Reading a minibinder through its changes: a designed protein against a DUF5615 domain-containing protein

The surface covered by this binder is a patch on a DUF5615 domain-containing protein from Candidatus Woykebacteria. Two neighboring strands of the target supply much of it, with a helix on one side and loops on the other. Arginines are plentiful here, and greasy side chains lie between them, so the patch offers both positive charge and oily surface. All structures and outcomes below were computed, not measured, and they may be mistaken.

Target sequence: MKFFADENIYKETVDFLREKGFKVNTVGEVGLSSAEDEEVVKYSANNKLILLTLDRRLPDIRFLPKEHSGIIVLRIRPASGEVINKTLLEFIQSNENLDFSNKLIILETNRVRIRST

The binder is a minibinder of 93 residues.

Starting design: GLSSALLVIIFPVNGRRIEYWILVDDEEDIKEVAKKFVKKYLKQMGIDVKDANIKVEQIKENKYVIVVNGDDVVFVVQTANEEDFDEPEEEEQ

Predicted complex (target, then binder):
Amino acid sequence: MKFFADENIYKETVDFLREKGFKVNTVGEVGLSSAEDEEVVKYSANNKLILLTLDRRLPDIRFLPKEHSGIIVLRIRPASGEVINKTLLEFIQSNENLDFSNKLIILETNRVRIRST
Amino acid sequence: GLSSALLVIIFPVNGRRIEYWILVDDEEDIKEVAKKFVKKYLKQMGIDVKDANIKVEQIKENKYVIVVNGDDVVFVVQTANEEDFDEPEEEEQ
């Protein structure tokens, strides 16, 4: 799995995922700081990365790229790095067979909502 | 707008509730769409189930249960509004 961390993802969470062996690119590292949501999503789709973003309004699915590698919106409470890291890792490990392509996923502490885009 | 119903399929998973939200056209049979989805999901998990072993039972006006292999696996299916997808998890009292 290769992730693309939006600007609002905690550095602690990026570091945690990297320590667990996942490839993580960040918006800042690719020069997209302060970019519009559309540009961030387009970059993740073009580079076959799973977009991670924190507690954000969902993008309008009508304007998403036709094909993308998945979008995970983190809506985890409490929004501490510890709880987010634990919840995210448990989701990833429990869903190793899930194909993230063209999926919009809302990850909450006790619930996952998944739809195709 | 569209005259489509969203079908929510809730998996029987310990710990975390998993919901798949599926757009169903007015002309489609909700029971058949849900049955096809469950069969496809199970096949991706390495479980190949014949149609005769998947039963859809309506338990309420907007709620169904999908039973696989005589209660080995049970899914809950509900109809929902598209706008409800973006709503946060509510606290229960």

In the starting model, binder strand 2 ran alongside the target strand holding R111 to I114, with backbone hydrogen bonds from R17, E19 and W21. Binder R16 formed a salt bridge with target E90, and E19 formed one with R113. From helix 2 of the binder, F85 packed against target L58, L104, I106, R113, I114 and R115, while E82 paired with R115 and D86 with R75. The loop that follows, including E87 and E89, ran close to target R111, R113 and E108.

The first round made two replacements on binder helix 2: F to R at position 85 and D to Y at position 86. The pair ranked far lower than the starting design, which stayed the best design so far. F85 had been packed among greasy target residues and two arginines, and D86 had paired with target R75. The new model gave no trustworthy placement, so the new contacts cannot be read. A likely reason is that R85 brought positive charge to a spot already holding R113 and R115, though the two replacements were not separated.

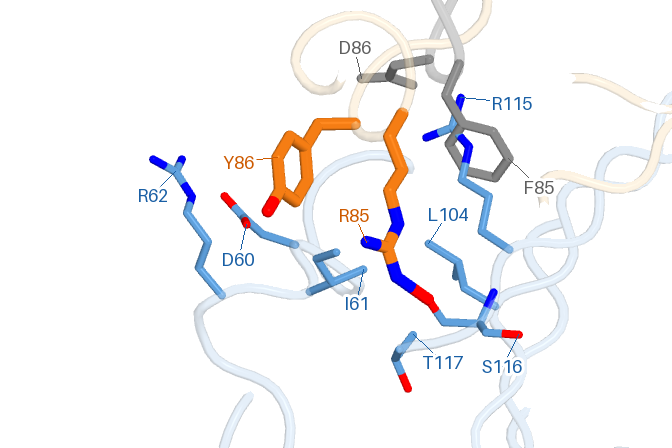
F to R at position 85 and D to Y at position 86, with the old side chains in gray, the new ones in orange and target residues including I61, L104 and R115 in blue. Only one of the repeated predictions is pictured each time, with dashes for its possible hydrogen bonds; the description keeps to bonds found in a majority of the models.

The next round changed binder strand 2 with R to Y at position 16, E to N at position 19 and Y to F at position 20. Predicted affinity fell by a large margin, and none of the three was kept. Before, R16 had paired with target E90, E19 had paired with R113, and Y20 had packed on I114. Again the binder could not be placed reliably. Y16 and N19 are both uncharged, so the loss of two salt bridges may have contributed, but the share of each replacement is unknown.

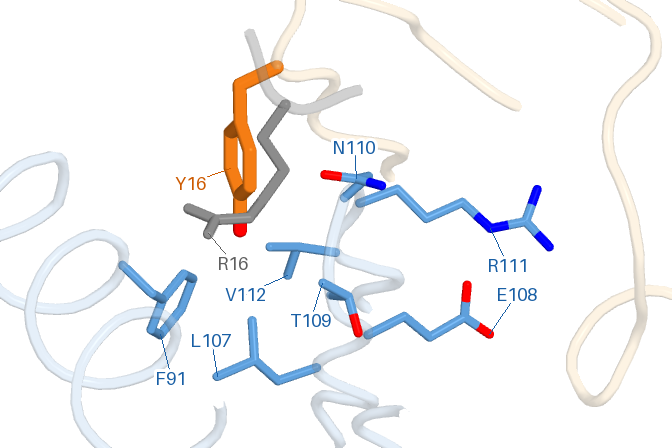
R to Y at position 16, near target residues F91, N110, R111 and V112.

Another round combined R to F at position 17 and Y to P at position 20, both on strand 2, with F to V at position 85 on helix 2. This set was predicted to bind much worse, and the starting design remained the one to beat. R17 had packed on target R111 and bonded through its backbone to V112, Y20 had touched I114, and F85 had filled the greasy area around L104 and I106. No dependable pose came back. Proline lacks the backbone hydrogen that strands use for pairing, and valine is smaller than phenylalanine, so either could have hurt.

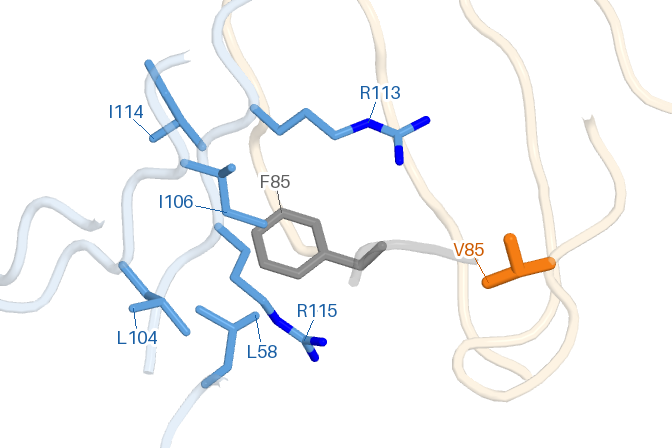
F to V at position 85, with the variant laid onto the earlier design's pose, near target residues L58, L104, I106 and I114.

Next came W to Y at position 21, on strand 2, and E to K at position 89, in the loop after helix 2. Together they ranked higher, and both were carried forward in a new best design so far. Y21 kept the backbone bonding to target I114 and the packing on R113, and it also reached R115. E89 had sat near target E108, which carries the same negative charge; K89 made no steady contact. Relief of that repulsion may have helped, though E89's contacts with E108 and R111 were given up too.

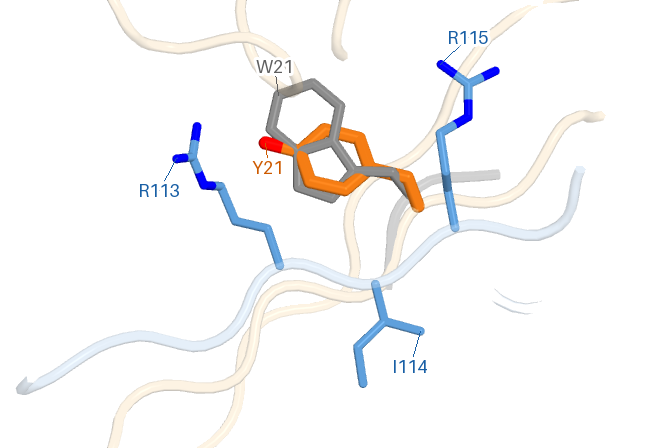
W to Y at position 21, near target residues R113, I114 and R115.

The following round tried V to Q at position 13, on strand 1, with R to Y at position 16 and R to I at position 17 on strand 2. The trio was predicted to weaken binding, so it was dropped. V13 had only grazed target S94, and Q13 made no steady contact. I17 kept its backbone bonds to N110 and V112 and still packed on R111. The clearer change was at position 16, where Y16 still touched N110 and V112 but lost the salt bridge to E90. An uncharged tyrosine cannot replace that pairing, which probably counted against the set.

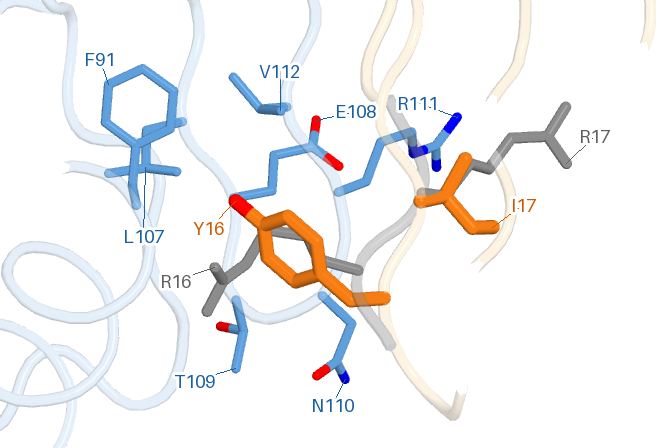
R to Y at position 16 and R to I at position 17, near target residues F91, N110, R111 and V112.

Three scattered replacements followed: N to K at position 14, in a loop, V to M at position 73, on strand 5, and P to D at position 88, in the loop after helix 2. The combination was predicted to strengthen binding, and all three were kept. K14 lost a hydrogen bond to target S94, and position 73 touched nothing on the target before or after. P88 had made only slight contact with R75 and R113, whereas D88 formed a salt bridge with R56. A negative side chain among arginines is a sensible candidate for the gain, though not a proven one.

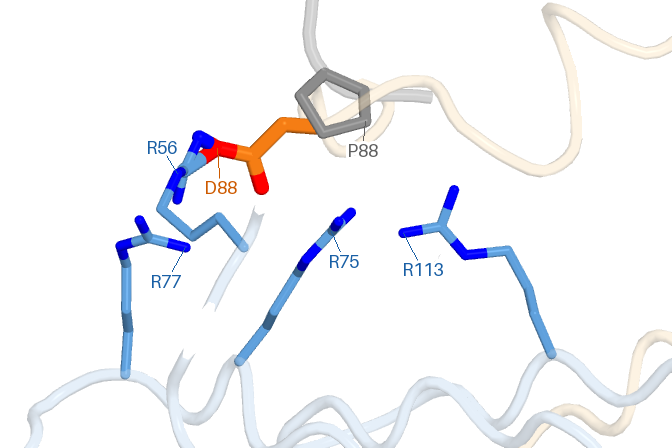
P to D at position 88, near target residues R56, R75, R77 and R113.

A quieter-looking round paired Y to M at position 20 with D to E at position 84, on helix 2. This version ranked lower and was set aside. M20 still packed on target I114, and E84 still bonded through its backbone to R113. F85 and D86 even gained contact with L58, and E90 with R77. The contacts do not explain the result.

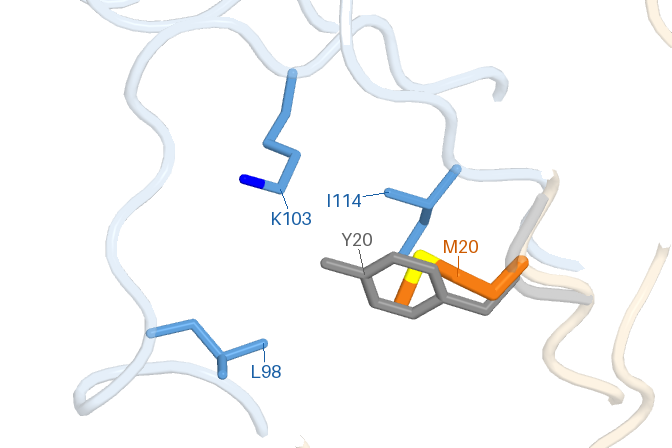
Y to M at position 20, near target residues L98, K103 and I114.

Attention then moved to the end of helix 2 and the loop beyond it, with D to Y at position 86, E to S at position 87 and E to P at position 91. Predicted affinity rose, and the three replacements joined the best design so far. D86 had made only light contact with target P59 and R75, while Y86 packed on L58. S87 kept its backbone bond to R113 and gained one to R111, and P91, like E91, made only slight contact with R111. The ring of Y86 may suit the greasy L58 better than a charged aspartate did, but the round does not isolate it.

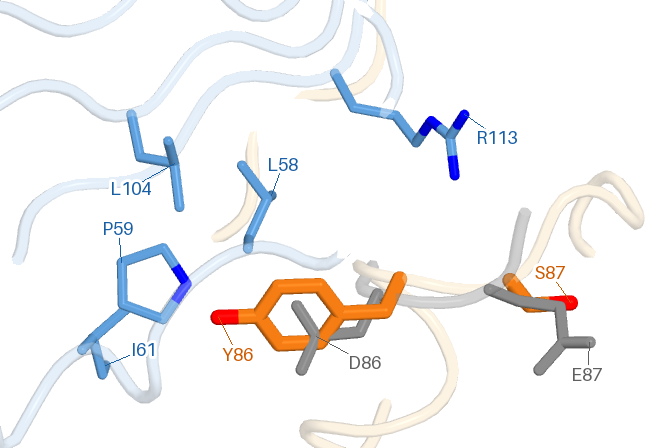
D to Y at position 86 and E to S at position 87, near target residues L58, P59, L104 and R113.

The next set held Y to I at position 20, F to A at position 85 and E to D at position 90, in the loop. It was predicted to bind worse and went no further. I20 still packed on target I114. A85 kept only light contact with I106, R113 and R115, losing L104 and I114, and D90 no longer reached R111. Alanine's small side chain leaves much of the greasy surface uncovered, a likely part of the loss.

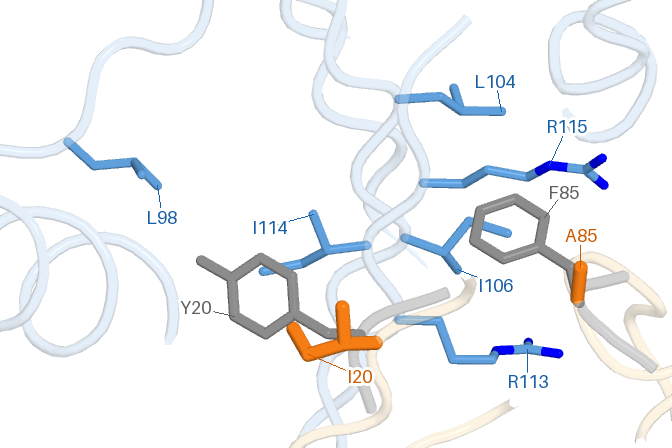
F to A at position 85 and Y to I at position 20, near target residues L104, I106, R113 and I114.

Another round joined R to I at position 17, E to K at position 82 and D to E at position 88. The result ranked lower, leaving the best design so far unchanged. I17 kept its backbone bonds but lost its packing on target R111. E82 had formed a salt bridge with R115, and K82 found no steady partner. E88 swapped a salt bridge with R75 for one with R77. Putting a positive lysine where a negative side chain had met R115 is the plainest suspect, although the three came together.

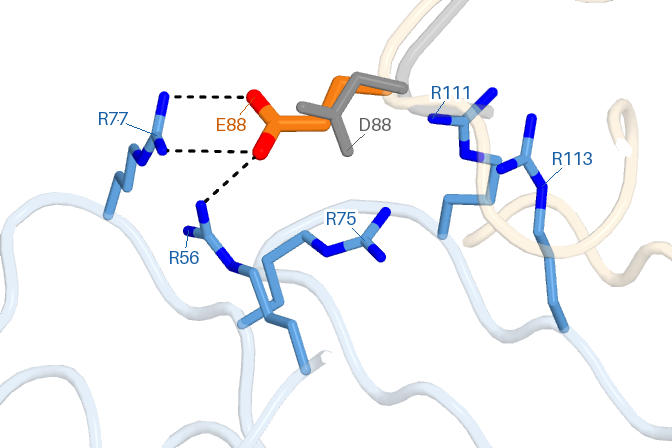
D to E at position 88, near target residues R56, R75, R77 and R111.

Then came R to E at position 17 and Y to L at position 86. The pair was predicted to diminish binding and was not kept. E17 held the backbone bonds to target N110 and V112, but its side chain made no salt bridge with R111 despite the opposite charge. L86 left L58 for P59 and gained a backbone bond to R75. Nearby, S87 and D88 lost their backbone bonds to R111, and E90 its packing there. Those losses may matter, but they cannot be assigned to either replacement.

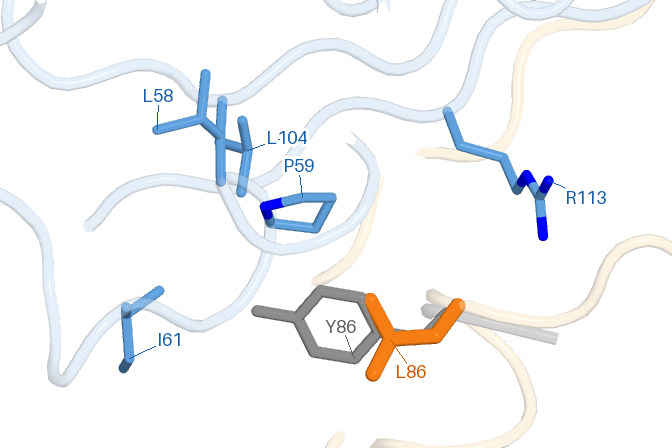
Y to L at position 86, near target residues L58, P59, I61 and L104.

Two greasy positions changed next: L to Y at position 7, on strand 1, and I to V at position 18, on strand 2. This version ranked higher and became the best design so far, with both replacements carried forward. Y7 touched no target residue, and V18 packed on V112 just as I18 had. Elsewhere, the R16 side chain gained a hydrogen bond to the backbone of T87, while S87 and D88 lost backbone bonds to R111. Nothing at the two changed positions accounts for the gain.

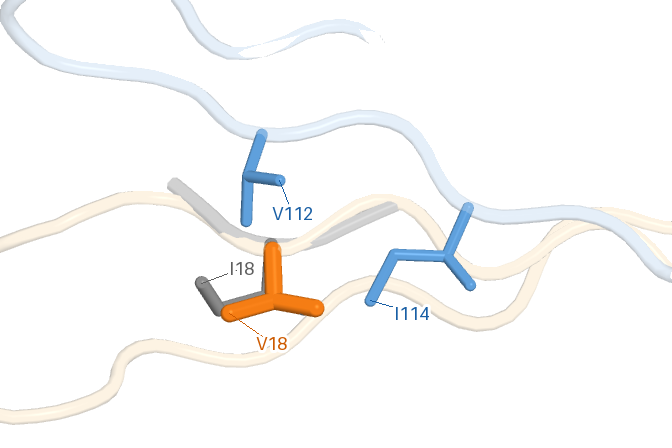
I to V at position 18, near target residues V112 and I114.

The following round made Y to R at position 21 and M to Y at position 45, on helix 1. Binding was predicted to be far worse, so neither was retained. R21 kept its backbone bonds to target I114 but sat close to R113 and R115, which share its positive charge. Y45 added only light touches to N95 and L98 beside the one to S94. The whole pose shifted, and repulsion around R21 is a reasonable explanation.

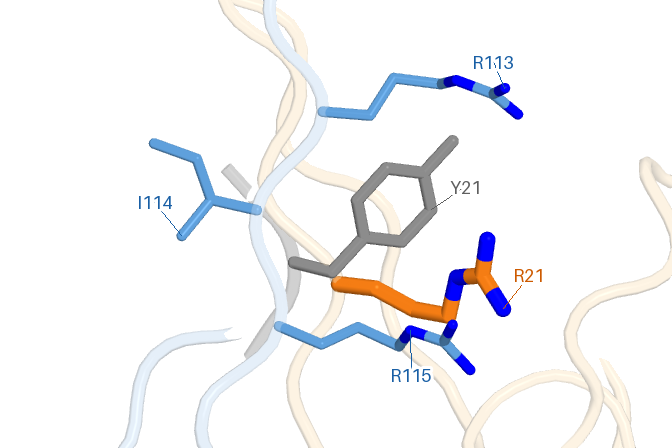
Y to R at position 21, near target residues R113, I114 and R115.

Y to F at position 20 was next tried with E to R at position 82. Predicted affinity dropped sharply, and the earlier design held its place. F20 still packed on target I114. R82 packed on I61, but it replaced a salt bridge to R115 with a positive charge near another positive charge. That reversal probably hurt, though the part played by F20 is unresolved.

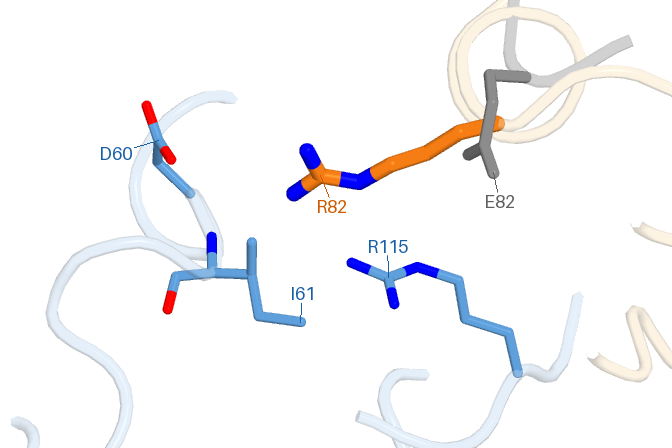
E to R at position 82, near target residues D60, I61 and R115.

The next pair was K to T at position 14 and R to D at position 16. It was predicted to bind worse and was rejected. K14 had only brushed target S94, and T14 made no steady contact. R16 had paired with E90, bonded to the backbone of T87 and packed on F91, N110, R111 and V112; D16 kept only N110. A negative aspartate cannot form a salt bridge with a negative glutamate, which fits the lower rank.

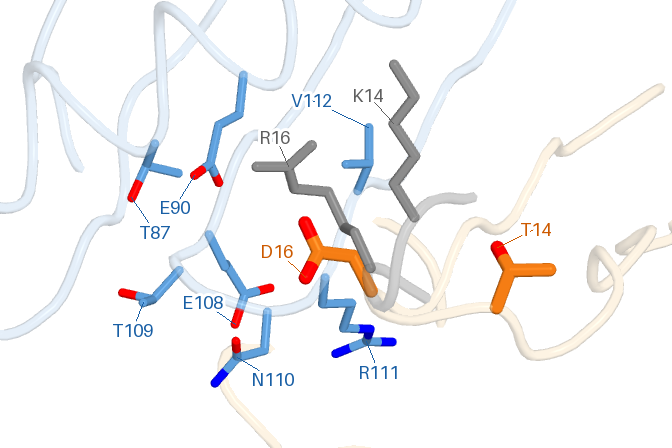
R to D at position 16 and K to T at position 14, near target residues T87, E90, N110 and R111.

One more round paired E to F at position 19 with Y to M at position 86. The outcome was a lower rank, and both were discarded. F19 kept its backbone bonds to target V112 and I114 and its packing on R111 and R113, but lost the salt bridge to R111. M86 exchanged a backbone bond to R75 for one to R56. Loss of the charge pairing at position 19 may explain part of the drop.

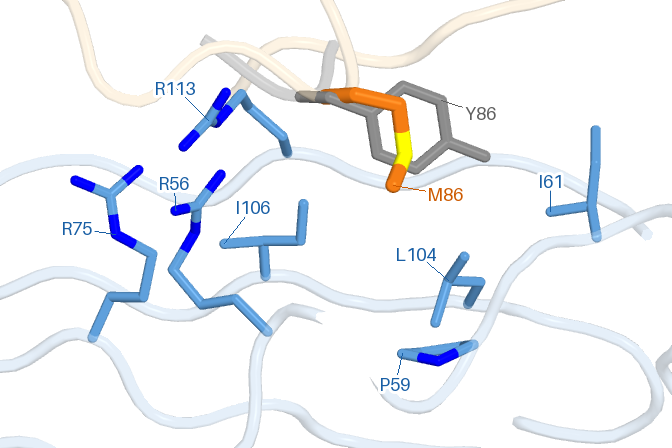
Y to M at position 86, near target residues R56, P59, R75 and R113.

The best design overall is therefore the one that took in L to Y at position 7 and I to V at position 18, on top of the earlier gains. It ranked far higher than the starting design, and its modelled interface is confident.

Final design: GLSSALYVIIFPVKGRRVEYYILVDDEEDIKEVAKKFVKKYLKQMGIDVKDANIKVEQIKENKYVIVVNGDDMVFVVQTANEEDFYSDKEPEQ

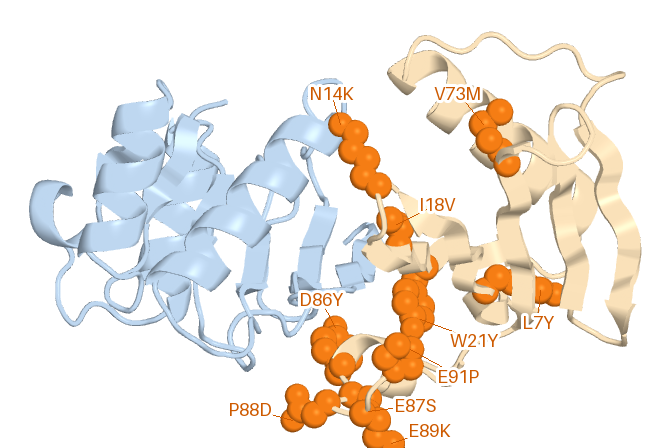
The whole final complex, with the target in pale blue, the binder in pale orange and the side chains that differ from the start shown as orange spheres.

For this target, the predictions favor a binder that answers the arginines with negative charge and the greasy patch with a large aromatic side chain. Position 85 is the clearest case for the latter: phenylalanine packs on L104, I106 and I114, and arginine, valine and alanine all appeared in sets that lost. Position 82 favors glutamate facing R115, since lysine and arginine there both accompanied losses. Position 19 favors glutamate, which pairs with R111, and position 88 favors aspartate, which pairs with R56 and R75. Position 16 calls for the reverse, a positive arginine facing E90; tyrosine and aspartate fared worse.

Tyrosine looks suitable at position 21, where arginine came with a large loss, and at position 86, where leucine and methionine did not help. Tyrosine also stayed at position 20 after every alternative tried came in a losing set, though the contacts do not show why. At position 17 the backbone bonds persisted whenever a changed version could be modelled, so the value of its side chain remains unclear. Above all, the predictions advise against new positive charge beside R113 and R115, and against small side chains at position 85. Most of these lessons rest on replacements made together, so they are best tested one at a time.